Student: The target is a phosphoglycerate mutase family protein: MIITLIRHAKSTWKEGVKDHDRSLSSRGVKDANLVFADVSSFLTPSSIILSSTSNRTTQTAKIFSELNRVQFDSIRFKKELYTFNTIELEKVIKKNNVENLIIFGHNNAITDFVNKYGDYYIANVPTCGVVIIQFEELDTFSTKKGVIIKTIFPRDLK

The starting design is a 91-residue minibinder: DPEENLPDEYLDSPEYVELDNAQDKESHKLGYLAAKAEYFGKKKLAKKLKKKAKKLVKKYGVNAADNEESFLAGYSSYQQEAKEAKAAKKQ

Modelled complex:
Amino acid sequence: MIITLIRHAKSTWKEGVKDHDRSLSSRGVKDANLVFADVSSFLTPSSIILSSTSNRTTQTAKIFSELNRVQFDSIRFKKELYTFNTIELEKVIKKNNVENLIIFGHNNAITDFVNKYGDYYIANVPTCGVVIIQFEELDTFSTKKGVIIKTIFPRDLK
Amino acid sequence: DPEENLPDEYLDSPEYVELDNAQDKESHKLGYLAAKAEYFGKKKLAKKLKKKAKKLVKKYGVNAADNEESFLAGYSSYQQEAKEAKAAKKQ
């Protein structure tokens, strides 16, 4: 089983806008275009793609879909992925036990998941950070930690 | 947005990244403490801690949006800890 975790790109703040509805910053858009141009070599055609319902994850997923020729309407938006806690993220992953899973989500749910189930420590998954974890079995979390086979962070590409 | 007029070279510098990380850590801690204050019925303290978190943007000069995500992450972390503690007492 391969799980690809993607933290939304850098967002902006605007007075009167709720957290759920905040948009990407211009830097966030630039980072997403840079990162998702490099990620295409690690994608599989059969991937199931889930996203938080927040505006910043939706906009990140839209850039991803455009650059990787993925139908945006094939992305499944889940309110349960609008979470900052890895326990809620784990519940969604367990309900979607497929060979290839891509998730657009939030910190610290993503960073905490990577440190709990990955084979090495990552201090922080940055905005627009991609972490790809491979598990030997389809039953994620059943017997041992997964292998972090790739990380793609905006800063490493600049 | 304080980052909008700053050059990308500065925003990617080790100095700026260190400031951004320091703000994230402090905001997460304030979120955790705000949820704890609410759990123990200290609404005035919780409001003060939330206000302090919003002031971190001025202290560190970094984007308020990422500061709010870190605050909410700390907040939900305490809520989960409290939920687990209640479950353990019922065993």
């Amino acid at each position: 089983m391969i799980i690809t975790l993607i933290r939304h790109a850098k967002s902006t703040w605007k007075e009167g806008v709720k957290d759920h509805d905040r948009s990407l910053s211009s830097r966030g858009v630039k980072d997403a275009n840079l990162v998702f141009a490099d990620v295409s070599s690690f994608l599989t055609p059969s991937s199931i793609i889930l996203s938080s319902t927040s505006n910043r994850t939706t906009q990140t997923a839209k850039i991803f879909s455009e650059l990787n020729r993925v139908q945006f309407d094939s992305i499944r938006f889940k309110k349960e992925l609008y979470t900052f806690n890895t326990i809620e993220l784990e519940k969604v992953i367990k309900k979607n036990n497929v060979e290839n899973l891509i998730i657009f989500g939030h910190n610290n749910a993503i960073t905490d998941f990577v440190n709990k189930y990955g084979d090495y420590y990552i201090a922080n998954v940055p905005t627009c950070g991609v972490v790809i974890i491979q598990f030997e079995e389809l039953d994620t979390f059943s017997t041992k930690k997964g292998v972090i086979i790739k990380t793609i962070f905006p800063r490493d590409l600049k | 947005d304080p980052e909008e007029n700053l050059p990308d070279e500065y925003l990617d510098s080790p100095e700026y990244v260190e400031l951004d990380n320091a703000q994230d850590k402090e905001s997460h801690k304030l979120g955790y403490l705000a949820a704890k204050a609410e759990y123990f019925g200290k609404k005035k303290l919780a409001k003060k801690l939330k206000k302090k978190a919003k002031k971190l943007v001025k202290k560190y000069g970094v984007n308020a949006a990422d500061n709010e995500e870190s605050f909410l992450a700390g907040y939900s972390s305490y809520q989960q800890e409290a939920k687990e503690a209640k479950a353990a007492k019922k065993q």

Tutor: Every structure and every verdict on binding here comes from prediction, not measurement.

Student: Is binding diminished in the mutant with K to D at binder position 43?

Tutor: Yes, it is predicted to be diminished, so the starting design remains the incumbent, our best so far. K43, in helix 3, has no steady target contact, yet the mutant cannot be placed confidently. The contacts don't explain why this charge reversal hurts.

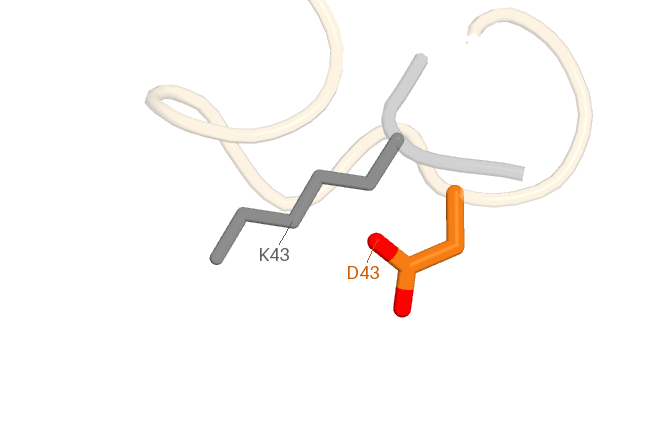
K to D at position 43, with no target residue near enough to draw; close-ups show old side chains gray, new ones orange and target residues blue. In every panel, a dashed line is a polar contact in that particular model; the discussion ignores those that don't recur across predictions.

Student: Does K to D at 43 with E to Y at 68 enhance affinity over the incumbent?

Tutor: No, predicted affinity is diminished. E68, in helix 4, sits near the target's like-charged D19. Tyrosine should remove that repulsion, but alongside the change at 43 it yields no reliable pose.

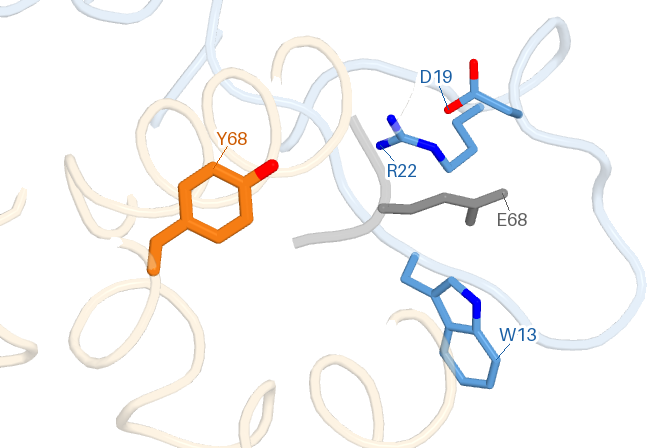
E to Y at 68, overlaid on the earlier pose, with target W13, D19 and R22.

Student: Do E to V at 68 and E to G at 84 improve binding?

Tutor: No, they make predicted binding worse, and the placement is uncertain. Valine removes the charge near target D19, while binder E84 only grazes target I87. Both new residues favor helices less than glutamate, so helix 4 may suffer.

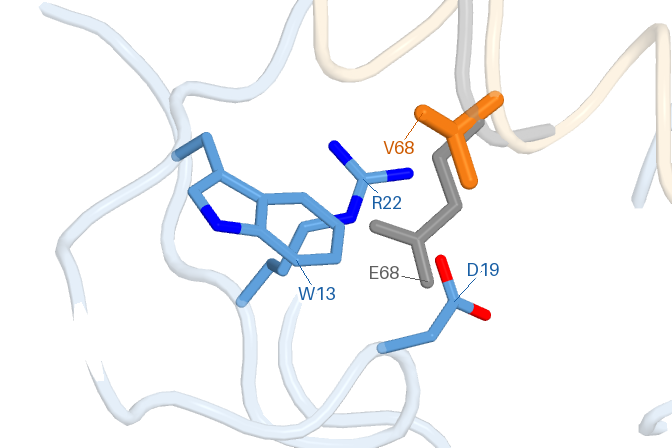
E to V at 68, with target W13, D19 and R22.

Student: Is the interaction likely to be reinforced by D to I at 24?

Tutor: Yes, it is predicted to be reinforced, and this becomes the incumbent. Neither residue at this helix 2 position holds a steady target contact, so the effect may be indirect. Binder D66 gains a salt bridge to target R7, while N63 loses its hydrogen bond to target S11, and A65 its packing on target W13 and backbone bond to R22.

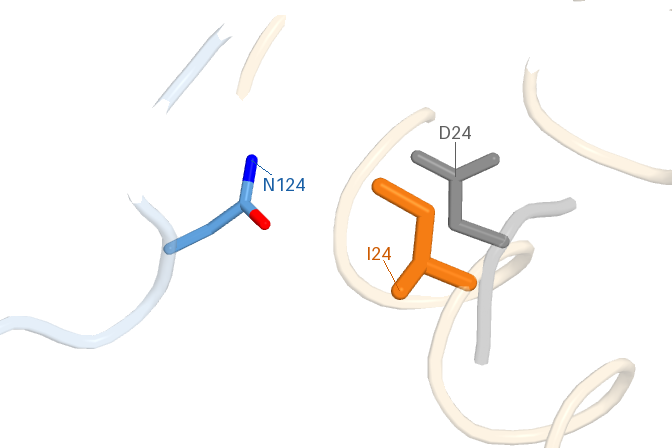
D to I at 24, with target N124.

Student: Is binding diminished by K to Q at 42 and S to A at 77?

Tutor: No; it is predicted to be greatly enhanced, and both changes carry forward. Loop position 42 has no steady target contact either way, and 77 just brushes target N85 before and after. Alanine may stabilize helix 4, but neither change can be credited alone.

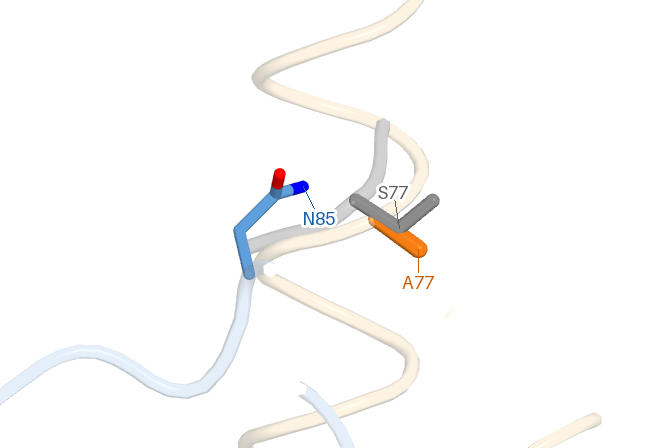
S to A at 77, with target N85.

Student: Does the mutant with H to N at 28 and E to Y at 69 show enhanced affinity?

Tutor: No, computed affinity is sharply diminished, with no dependable pose. H28, in helix 2, only skims target N108. E69, in helix 4, forms salt bridges with target R7 and R56, hydrogen-bonds to H8 and rests against F84. Tyrosine cannot supply that negative charge, a plausible cause.

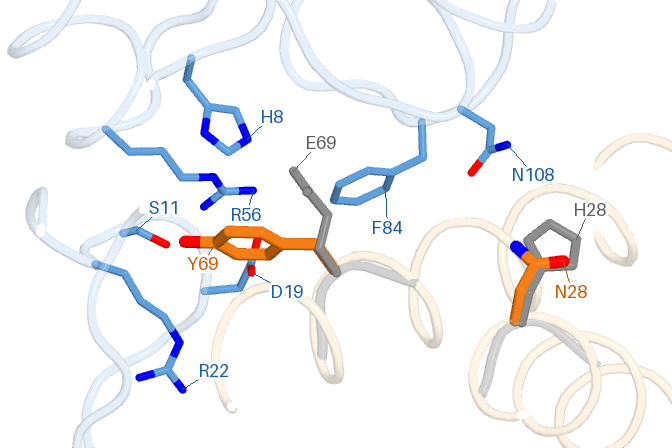
E to Y at 69 and H to N at 28, overlaid on the earlier pose, with target H8, R56, F84 and N108.

Student: Does binding improve with V to L at 17, E to V at 68, E to L at 69 and S to I at 76?

Tutor: No, it is predicted to be far worse, and no convincing complex emerges. In the incumbent, V17 lies against target R155 and S76 against target F84, while E68 pairs with target R22 and E69 with R7 and R56. Hydrophobic side chains probably leave those arginines without partners.

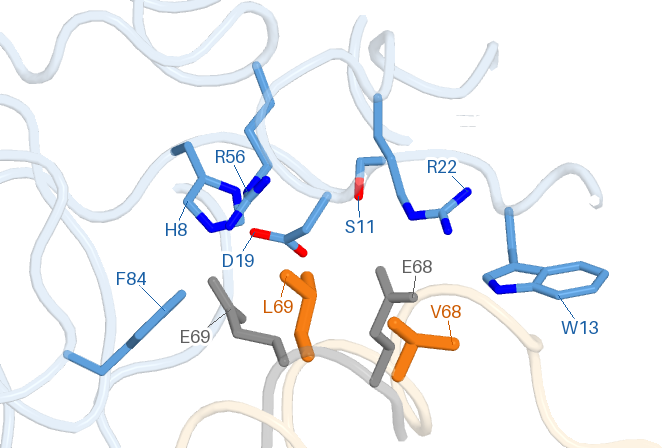
E to L at 69 and E to V at 68, overlaid on the earlier pose, with target H8, D19, R22 and R56.

Student: Is D to E at 8 likely to reinforce the interaction?

Tutor: No, it is expected to undermine it. This helix 1 acid trades a salt bridge with target R27 for one with K30, and binder E68 loses its bridge to target R22. The charge is unchanged, so the extra reach may fit this arrangement less well.

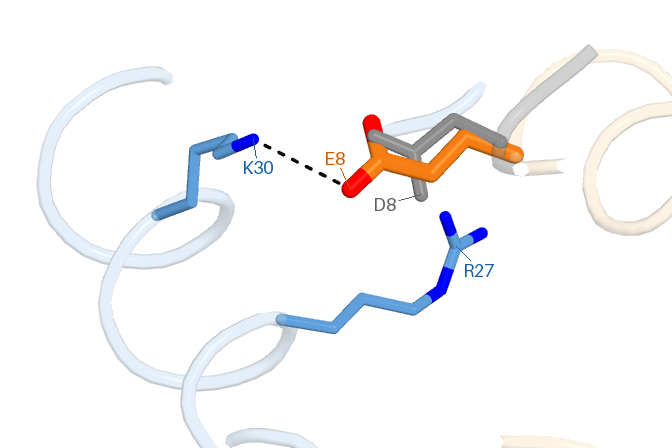
D to E at 8, with target R27 and K30.

Student: Is binding diminished by D to N at 1, A to I at 64, E to L at 69 and L to G at 72?

Tutor: Yes, greatly, in a prediction that leaves the pose unresolved. Binder D1 has only glancing contacts, but A64 meets target W13, and L72 meets target D19 and F84. Losing both the leucine's bulk and the salt bridges of E69 probably strips helix 4 of its grip.

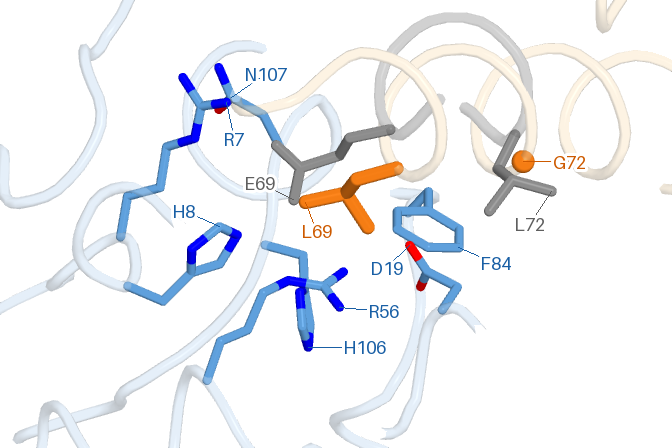
E to L at 69 and L to G at 72, overlaid on the earlier pose, with target R7, D19, R56 and F84.

Student: Do E to R at 3, S to N at 76, A to I at 77 and E to Y at 84 enhance affinity?

Tutor: No, modelled affinity is much diminished, without a trustworthy placement. Binder E3, in a loop, forms a salt bridge with target K10, which arginine would likely repel. The other changes add bulk near target F84, N85 and I87, so crowding is also possible.

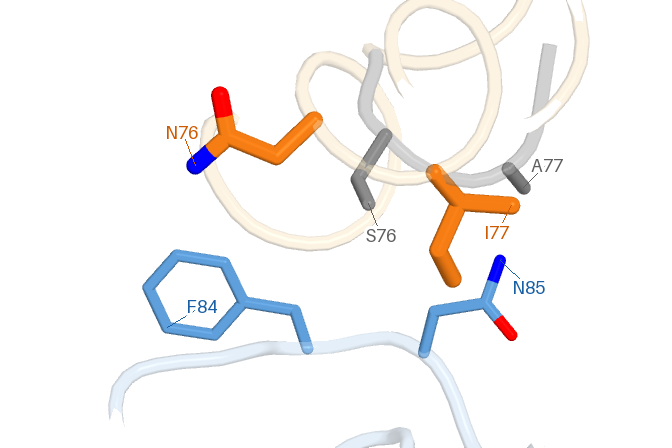
S to N at 76 and A to I at 77, with target F84 and N85.

Student: Does binding improve with E to K at 4, L to F at 11, E to M at 68 and A to N at 73?

Tutor: No, predicted binding is worse. F11 keeps the contact with target R27, M68 trades target R22 for W13, and N73 adds hydrogen bonds to the target backbone at N107 and N108. However, position 4 loses its hydrogen bond to target T12, and E69 its packing against target F84. The losses may outweigh the gains.

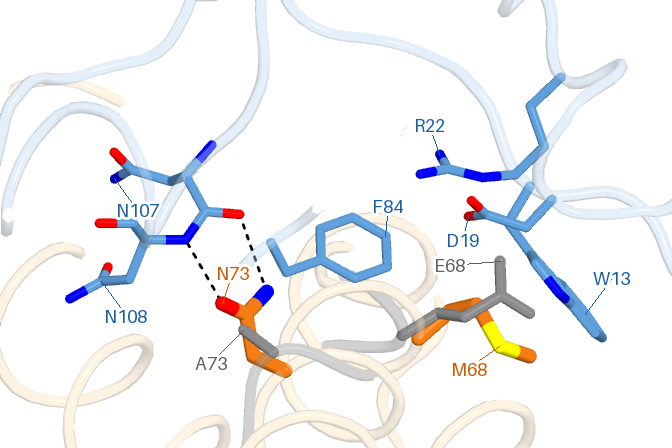
A to N at 73 and E to M at 68, with target W13, F84, N107 and N108.

Student: Is the interaction likely to be reinforced by L to E at 11, D to E at 12, A to N at 73 and Q to K at 80?

Tutor: No, it is predicted to be severely undermined, with no settled pose. Binder L11 leans on target R27, and D12 pairs with R27 and K158. In helix 4, A73 meets target F84, and Q80 meets N85 and I87. Added charge may be a poor substitute for that packing.

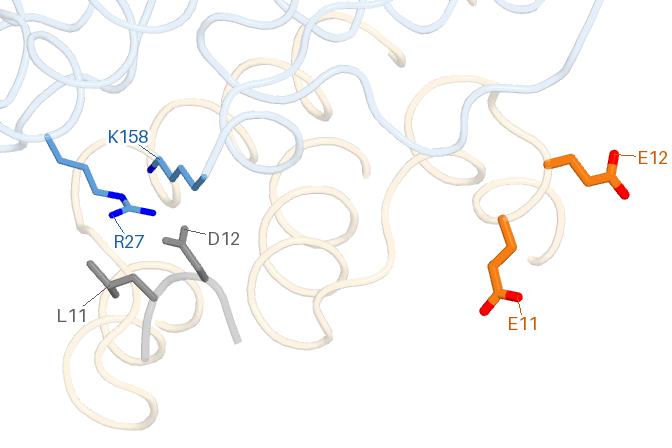
D to E at 12 and L to E at 11, overlaid on the earlier pose, with target R27 and K158.

Student: Is binding diminished with L to Q at 11 and A to I at 64?

Tutor: Yes, computed binding is diminished. Q11 still lies against target R27 and adds a hydrogen bond, while I64 stays on target W13. Binder E4 and D8 even gain contacts with target S25 and K30, respectively, so the contacts leave the decline unexplained.

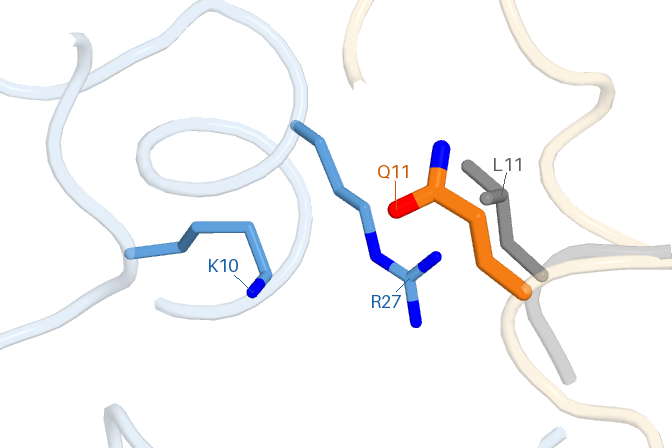
L to Q at 11, with target K10 and R27.

Student: Does the mutant with E to D at 4 and E to Y at 68 show enhanced affinity?

Tutor: No, predicted affinity is comparable, and the incumbent stays. The shorter D4 loses the hydrogen bond to target T12. Y68 gives up the bridge to target R22, but sheds the repulsion with D19 and settles against it and W13. These effects may cancel.

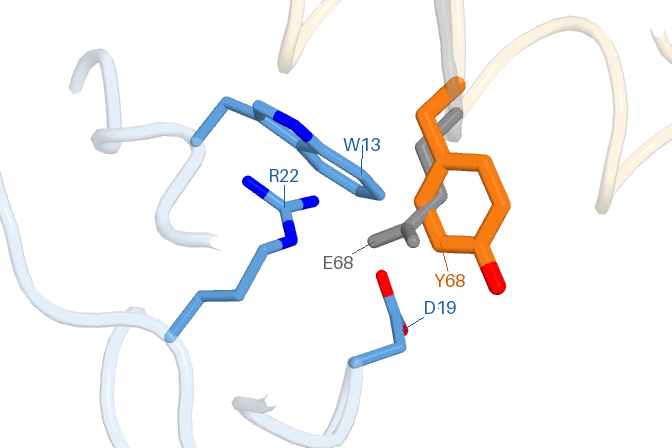
E to Y at 68, with target W13, D19 and R22.

Student: Do D to H at 1, N to T at 63, D to Q at 66 and E to Y at 68 improve binding?

Tutor: No, they make modelled binding worse. Y68 meets target W13, D19 and R22, and gains elsewhere include a bridge from binder K58 to target E15. But positions 1 and 63 lose their light contacts, E69 slips off target F84, and Q66 forfeits the salt bridge to target K10. Removing acids near this basic patch may be costly.

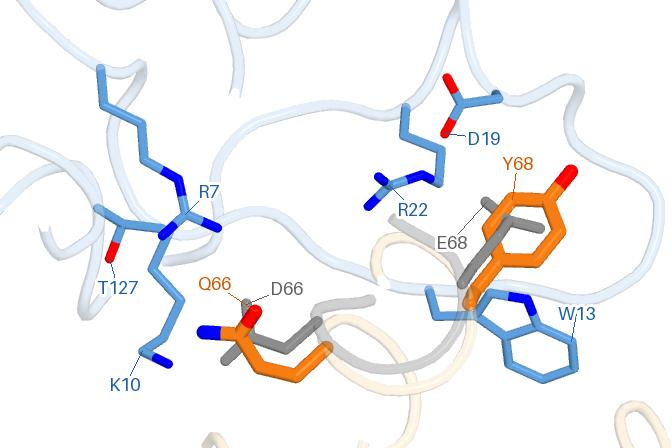
E to Y at 68 and D to Q at 66, with target R7, K10, W13, D19 and R22.

Student: Are D to E at 20, N to Q at 21, V to P at 62 and E to Y at 68 likely to reinforce the interaction?

Tutor: Yes, reinforcement is predicted, and all four enter the incumbent. Positions 20, 21 and 62 start without steady contacts. Now the longer E20 reaches from helix 2 to form a salt bridge with target R155, Q21 grazes target N124, and loop residue P62 grazes target K10. Y68 exchanges the bridge to target R22 for packing against W13 and D19. Binder L11 and D12 also engage R155, and V57 meets W13. The benefit may be shared.

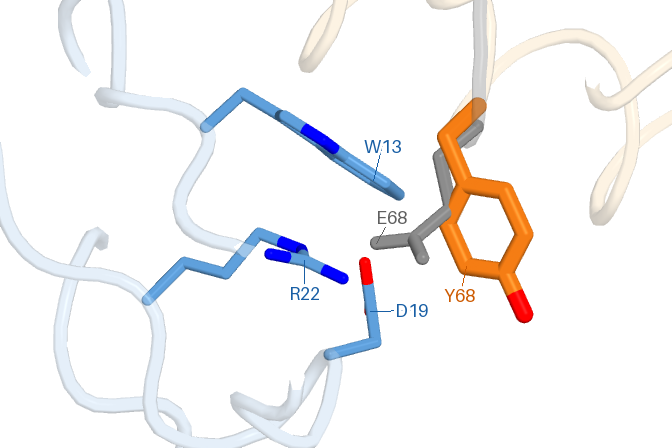
E to Y at 68, with target W13, D19 and R22.

Student: In this incumbent, is binding diminished by D to E at 8?

Tutor: No, it is predicted to be about the same, and D8 stays. Here aspartate bridges target R27 and K30; glutamate keeps only R27, while binder Q21 gains packing against target N124. Retaining R27 may explain why the change is tolerated this time.

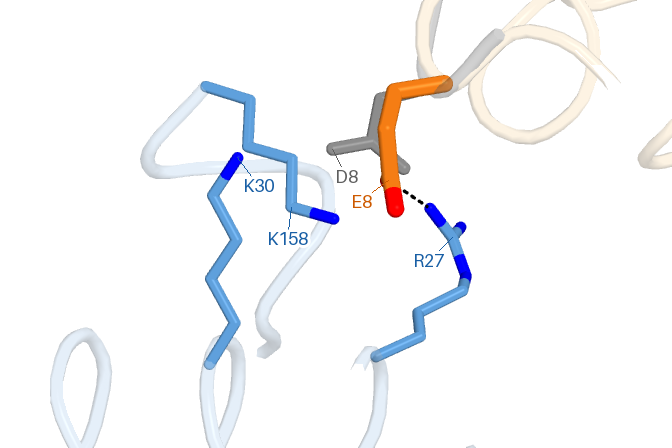
D to E at 8, with target R27, K30 and K158.

Student: Do K to D at 58, A to L at 65, E to L at 69 and L to A at 72 enhance affinity?

Tutor: No, expected affinity is greatly diminished, and the pose is uncertain. The changes reverse the charge facing target E15, add bulk beside target S11 and R22, remove the acid serving R7 and R56, and shrink the side chain against D19 and F84. Any of these could contribute.

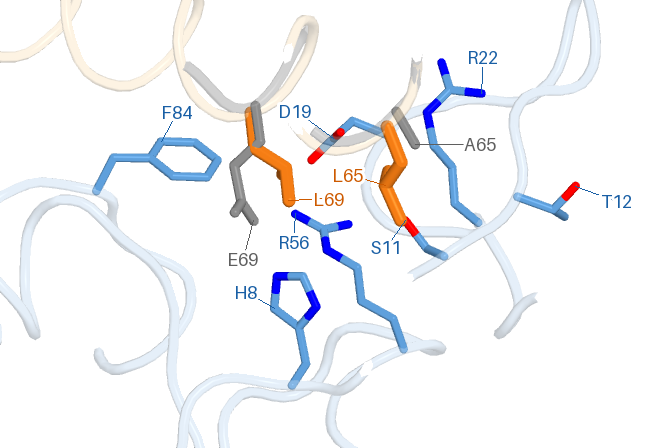
E to L at 69 and A to L at 65, overlaid on the earlier pose, with target H8, S11, R22 and R56.

Student: Which design is best overall?

Tutor: The incumbent carrying E20, Q21, I24, Q42, P62, Y68 and A77, predicted to bind far better than the start: DPEENLPDEYLDSPEYVELEQAQIKESHKLGYLAAKAEYFGQKKLAKKLKKKAKKLVKKYGPNAADNYESFLAGYSAYQQEAKEAKAAKKQ

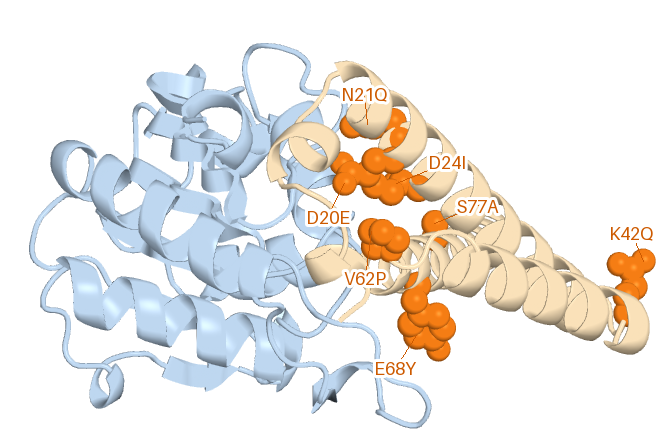
The final complex, with the target pale blue, the binder pale orange and changed side chains as orange spheres.

Student: What does this target want from a binder?

Tutor: The predictions favor acids facing its basic residues. Binder E69 appears central, engaging target R7, R56, H8 and H106. Every mutant replacing it fares far worse, though none changes it alone. Binder E3 and D66 pair with target K10, while binder D8, D12 and E20 serve the patch of target R27, K30, R155 and K158. Conversely, binder K58 offers a positive charge to target E15.

They also favor uncharged packing around those pairs: binder V57, A64 and the aromatic Y68 against target W13; L72 and a small A73 against target F84; L11 against target R27; and the polar Q80 against target N85 and I87. Keep I24 and the pair Q42 and A77, despite their scant contact.

The predictions argue against aspartate at 43, and against combinations that strip acids from 3, 66 or 69, shrink L72 or make L11 polar. An extra hydrogen bond does not guarantee better predicted binding.